Engineer: The target is the N-acetyltransferase GCN5 from Micromonosporaceae.
Target sequence: MTFEIRPAGPADGRAIAEVHRETWAATYTRWIPDVVAAYDVDRSAENWANEAAADSGHLMVAESDGTVLGFACSGPARGDDVDGAGEVYAIYVRPDRHGGGIGRALMADALGWMAGLGQPECILWVVEQSTRSRAFYESVGFRLDEGPGATEPWRGIMTVRYRRPLTKS
Starting nanobody, numbered sequentially along the chain: EVQLVESGGGLVQPGGSLRLSCAASGFFLRHYNMSWVRQAPGKGLEWVSYIEAFIFIDNYADSVKGRFTISRDNSKNTLYLQMNSLRAEDTASYYCARLGHGSLLPDVWGQGTLVTVSS

Predicted complex (target, then binder):
Amino acid sequence: MTFEIRPAGPADGRAIAEVHRETWAATYTRWIPDVVAAYDVDRSAENWANEAAADSGHLMVAESDGTVLGFACSGPARGDDVDGAGEVYAIYVRPDRHGGGIGRALMADALGWMAGLGQPECILWVVEQSTRSRAFYESVGFRLDEGPGATEPWRGIMTVRYRRPLTKS
Amino acid sequence: EVQLVESGGGLVQPGGSLRLSCAASGFFLRHYNMSWVRQAPGKGLEWVSYIEAFIFIDNYADSVKGRFTISRDNSKNTLYLQMNSLRAEDTASYYCARLGHGSLLPDVWGQGTLVTVSS
């Protein structure tokens, strides 16, 4: 299967929200079933459309033949201890499309964008218990951040921060 | 430095609508879970709504569900509360609040904006 990475537009809002809901259900139901069940696709579609229109960060989709297969959203990093870093806020691929290189392509695009801005490193946050997600981030060059402030509870479960240096290419 | 400034309050008839705004400065709004909290005259604080950072999950108190909508515009660094079908019991000072990372407690508050729902 071939796909291309392109900027999201406002018309992609629903497609992004559906990918987000589907991947959240597949990934997080075991830990936060009430949050997953409460996911409002219509509201999220509006929010993603607004994010695409805002041009305030980097929101990209992977698309094949008019179908959105995945997306990534990136921008300035949170936290005083990572000043100047970029952050991948979200990266999700439809569960039935895993293993086809889409996640790696979305990540490569995000890292390239941050490096082009001159950012020295990229961070992200991931549920501590999500061993599959952590393995993916490690496979693309992220390392677990063991410093103070690099763990944070979220809805009763712990999240951990990963870091990756950026090399401008 | 870090500030939240609410606006858009006022007098409105029952059944009417208002849109509250909360302008954030000194931080990126998109990095934080954000909340609206209200305080009716002579009463304690009541959570109204929140929106999660990055993932755009929003949630509402039962008393406002279906009538109020929280949203944000990250390009303007502004949080909103759209209030429809207003009732007398919605009369309160409304506060925008930033929740600390990993916390359910606000760490930054706005000054509040008064909404009065009266005939």

Analyst: Every structure and binding change here comes from a computational model of the interface, not from measurement.

Engineer: The first trial is H31Q, in CDR1. What happens?

Analyst: It ranks worse than the starting design. The binder's H31 lies against target P76, R78 and Y89, hydrogen bonding to Y89 and the P76 backbone. Glutamine can hydrogen bond too, but it yields no reliable pose, so the flat ring may matter.

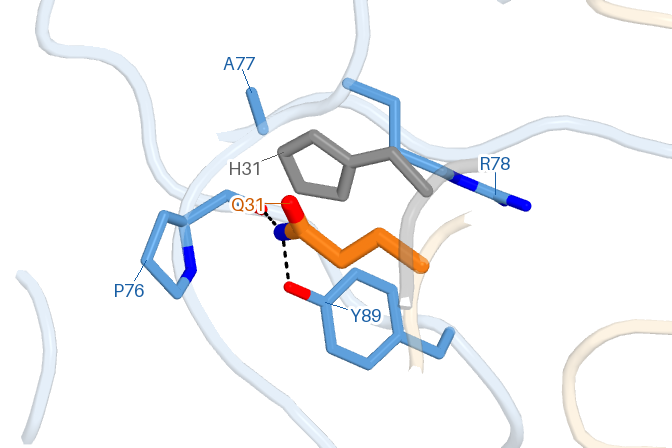
H31Q beside target P76, A77, R78 and Y89, with the old side chain gray, the new one orange and target residues blue. Each close-up shows one of several predicted models, with close polar atoms joined by dashes; the discussion ignores those that don't recur across predictions.

Engineer: What about H101E, in CDR3?

Analyst: That is predicted to impair binding. The histidine rests against target R78. Glutamate could in principle pair with that arginine, yet the model cannot place this variant with confidence. A nearby opposite charge does not guarantee a salt bridge.

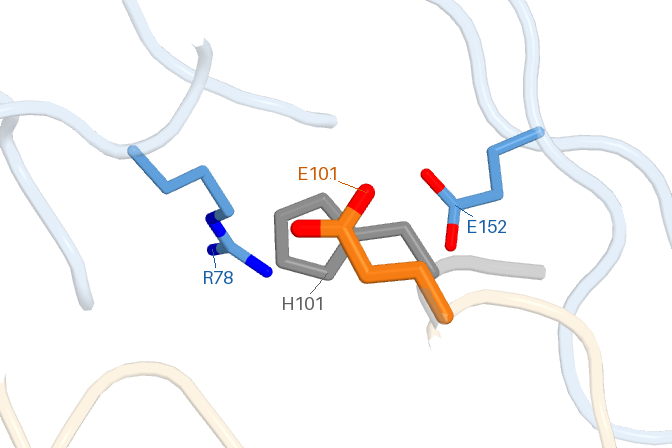
H101E with target R78 and E152.

Engineer: And F54E, in CDR2?

Analyst: It ranks lower. The phenylalanine sits against target R78 and Y89, and with glutamate no dependable complex emerges. A small charged group is probably a poor replacement for a broad aromatic face.

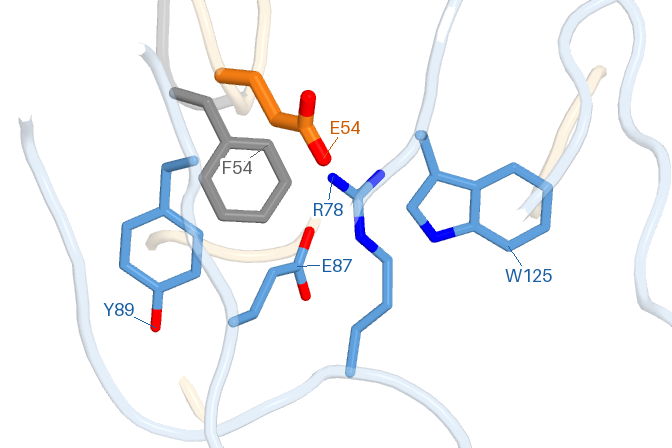
F54E laid onto the earlier design's pose, with target R78, E87, Y89 and W125.

Engineer: How does H31E fare?

Analyst: It is expected to hurt, and the binder's placement becomes uncertain. Neither glutamine nor glutamate stands in for histidine against target P76, R78 and Y89, which suggests that ring shape counts for more than polarity alone.

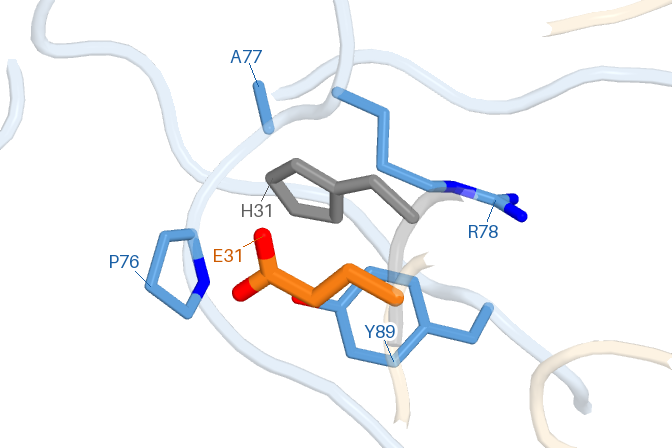
H31E with target P76, A77, R78 and Y89.

Engineer: Next comes E52T+D58W, both in CDR2.

Analyst: The pair is predicted to be damaging. Binder E52 forms a salt bridge with target R155 and a hydrogen bond with W154, while binder D58 pairs with target R43. Both negative charges disappear and no convincing pose remains, though I can't divide the blame between the substitutions.

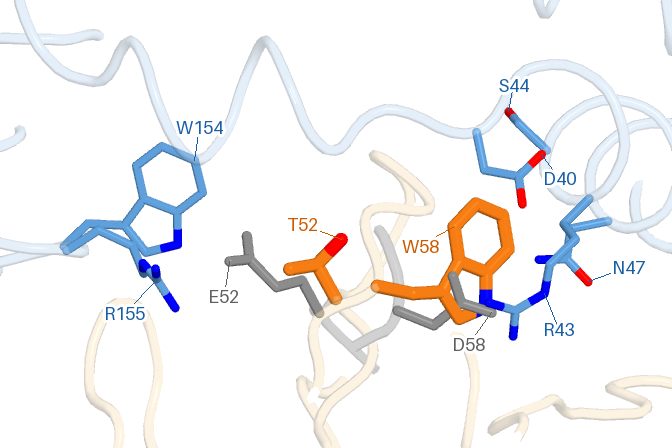
E52T+D58W with target D40, R43, S44, N47, W154 and R155.

Engineer: What does R30Y+F54E do?

Analyst: It ranks worse, with no trustworthy pose. In CDR1, binder R30 makes a salt bridge with target E51, hydrogen bonds to the S56 backbone and leans on Y89. Tyrosine cannot keep that charge pairing. But F54E is already unfavorable alone, so this says little about tyrosine itself.

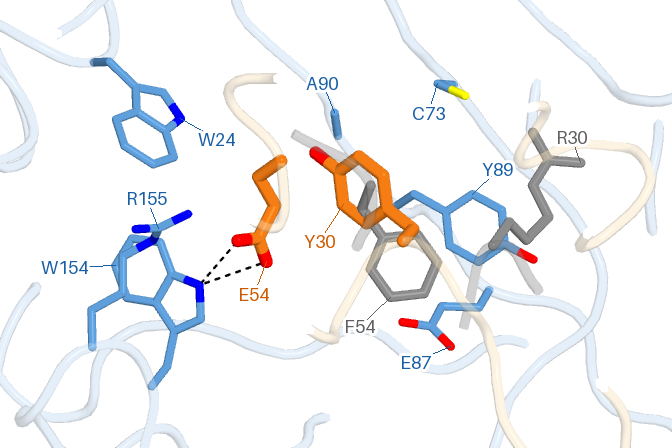
R30Y+F54E with target W24, C73, E87, Y89, A90, W154 and R155.

Engineer: And E52P+D58E?

Analyst: This is predicted to impair binding, and the pose is unresolved. Position 58 keeps its charge on a longer side chain, while proline removes the group that meets target W154 and R155 and constrains the backbone. Both pairs tried here lose E52, which hints at its importance without isolating it.

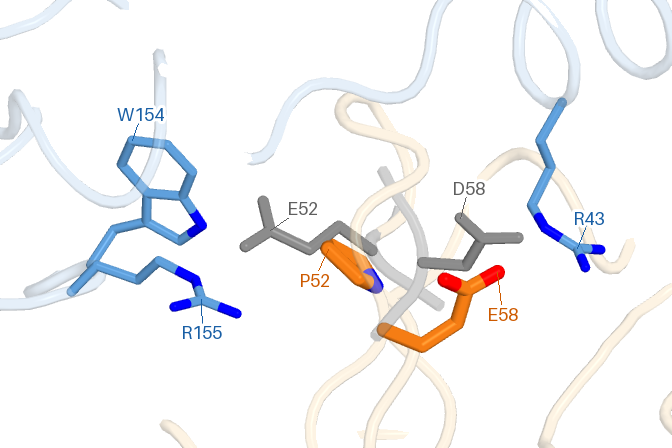
E52P+D58E with target R43, W154 and R155.

Engineer: What happens with H101L?

Analyst: It ranks lower, and the model settles on no clear arrangement. Neither hydrophobic leucine nor acidic glutamate replaces the histidine against target R78, so its combination of flatness and polarity may be what fits.

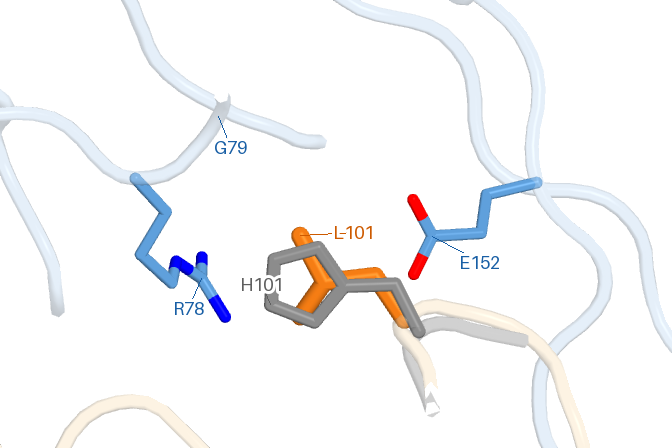
H101L with target R78, G79 and E152.

Engineer: How about F54S?

Analyst: That is expected to hurt. Serine is too small to cover target R78 and Y89 as phenylalanine does, and the docking becomes unreliable. Since serine is neutral, loss of the ring is the simplest explanation covering F54E too. The starting design remains the best design so far.

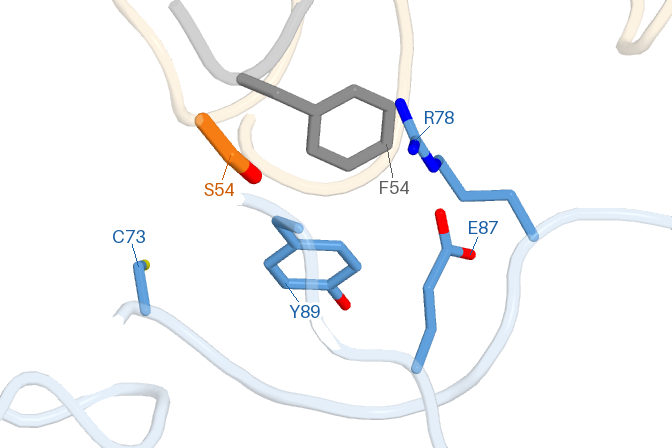
F54S with target C73, R78, E87 and Y89.

Engineer: Now F56W, also in CDR2.

Analyst: This is predicted to improve binding, and it becomes the best design so far. The phenylalanine contacts target N47, W48 and E51. The pose shifts with tryptophan, which lies against target R43 while its backbone hydrogen bonds to S44. A broad indole plausibly suits the arginine on this helical surface.

CDR1 adjusts too. Binder F28 meets target S56, and binder H31 gains hydrogen bonds to target E51 and, through its own backbone, R78, while losing the one to P76. Binder R30 lets go of target S56 and Y89. The benefit may belong to the whole rearrangement.

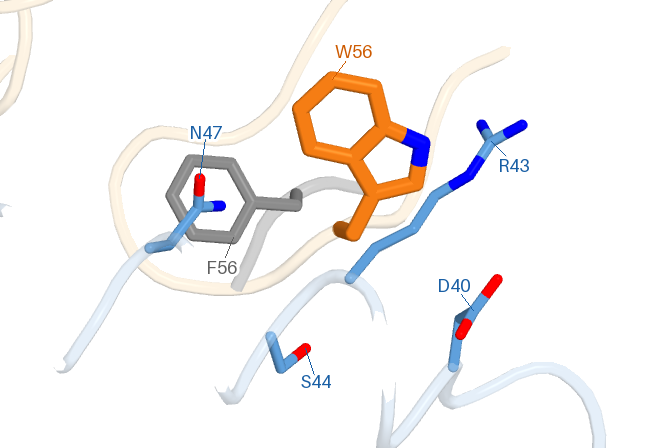
F56W with the old binder laid onto the new pose, showing target D40, R43, S44 and N47.

Engineer: On top of that, what does the neighboring I57F do?

Analyst: It ranks far worse than the best design so far. The isoleucine nestles against target W24, and phenylalanine leaves no credible pose. I infer that this spot suits a compact, branched side chain and lacks room for a ring.

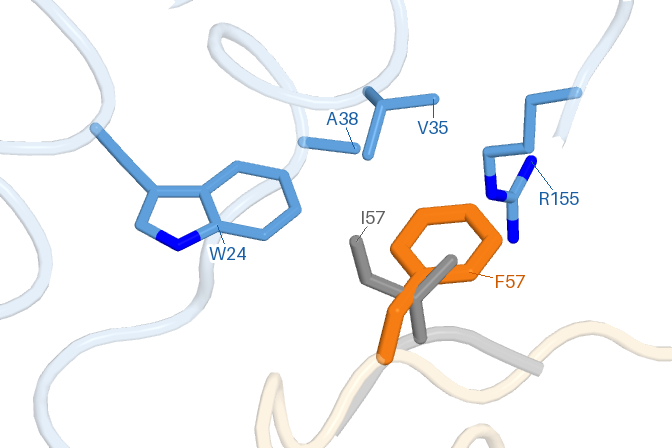
I57F with target W24, V35, A38 and R155.

Engineer: What about G100T, in CDR3?

Analyst: It ranks higher and is carried forward with F56W. Glycine and threonine both only graze target E152, so direct contact doesn't explain the gain. Threonine may restrain the loop. Elsewhere, binder R30 gains a hydrogen bond to the backbone of target N50. Binder W56 moves its backbone hydrogen bond from target S44 to R43 and now rests against S44.

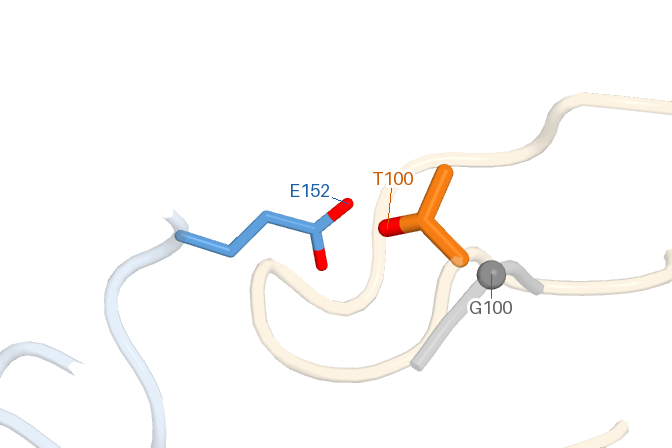
G100T with target E152.

Engineer: Further along CDR3, how does L104G+L105T do?

Analyst: Together they are predicted to be advantageous, and both join the best design so far. Neither leucine has a lasting contact with the target. Now the backbone of binder G104 hydrogen bonds to target E152, and T105 brushes the same residue. Binder G102 and S103 give up their backbone bonds to E152, and S103 instead bonds to the backbone of target P153 and R155. Smaller residues may let the loop settle differently, but neither substitution can be credited alone.

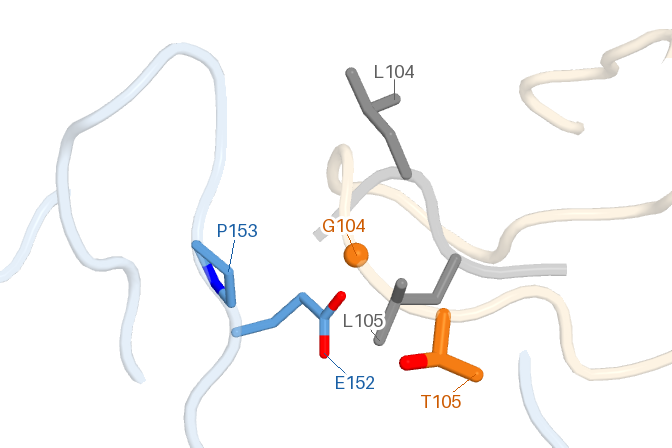
L104G+L105T with target E152 and P153.

Engineer: And G104D from there?

Analyst: It is predicted to impair binding severely, so glycine stays. The backbone bond to target E152 is lost, and the aspartate finds no stable partner. Binder S103 loses its bonds to target P153, and binder R30 its bond to target N50. The loop may need glycine's flexibility, or the new negative charge may be repelled by E152.

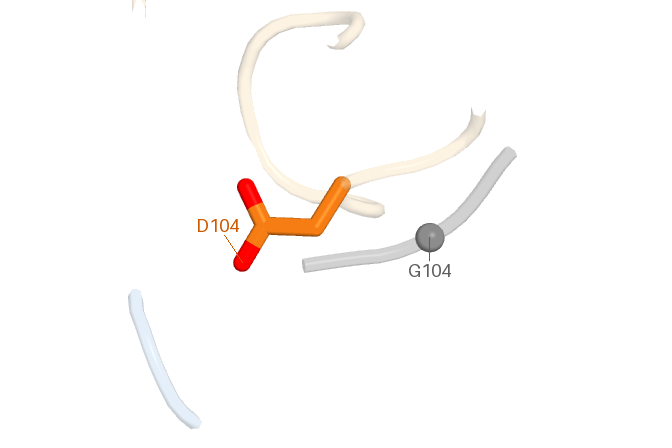
G104D with the old binder laid onto the new pose, and no target residue near enough to be drawn.

Engineer: Back in CDR1, what does R30N do?

Analyst: It ranks better and is kept. The arginine lies against target E51, forms a salt bridge with it and bonds to the N50 backbone. Asparagine instead hydrogen bonds to target N47 and E51. Binder F54 gains a backbone bond to N47 and a contact with E51, and binder Y50 meets target R155. Meanwhile, binder F28 leaves target P76, and binder W56 loses its backbone bond to R43 and its packing against S44. The shorter side chain may let the binder sit closer to this helix, outweighing the lost salt bridge.

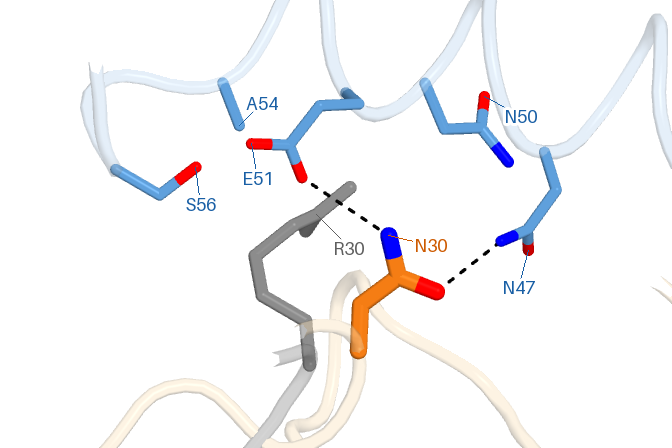
R30N with target N47, N50, E51, A54 and S56.

Engineer: Which design is best overall?

Analyst: The one carrying R30N+F56W+G100T+L104G+L105T. It ranks far better than the start, and its predicted interface is confident.
Final sequence: EVQLVESGGGLVQPGGSLRLSCAASGFFLNHYNMSWVRQAPGKGLEWVSYIEAFIWIDNYADSVKGRFTISRDNSKNTLYLQMNSLRAEDTASYYCARLTHGSGTPDVWGQGTLVTVSS

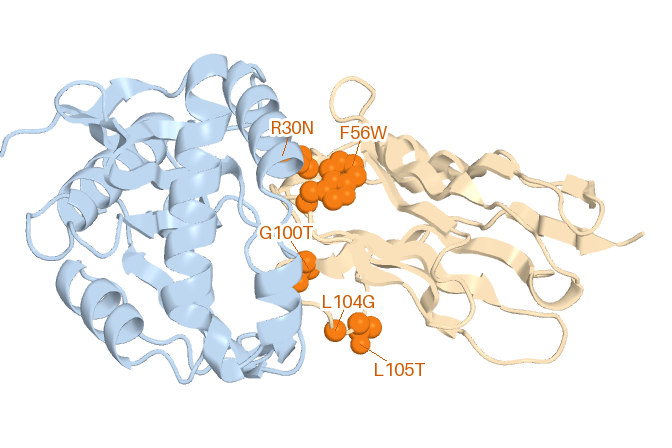
The whole final complex, with the target pale blue, the binder pale orange and side chains that differ from the start as orange spheres.

Engineer: So what does this target want from a binder?

Analyst: The predictions favor a hydrophobic CDR2 with polar contacts around it. In the final model, the binder's aromatic F54 contacts target W48, E51, C73 and Y89, and its larger W56 lies against target R43. The binder's branched I55 and I57 meet the patch around target W24 and Y39. Alongside them, the binder's acidic E52 engages target W154 and R155.

In CDR1, the predictions favor a short amide at 30, bonding to target N47 and E51, and histidine at 31, bonding to E51 and Y89. In CDR3, they favor threonine at 100 and histidine at 101, which ends up against target W125, E152 and T159. Glycine at 104, tried with threonine at 105, accompanies bonds from binder S103 to the target backbone at P153 and R155.

They argue against the tested replacements for either histidine, small or acidic residues at 54, phenylalanine at 57, aspartate at 104, and changing 52 and 58 together as tried here. Whether any of these designs really binds remains unknown.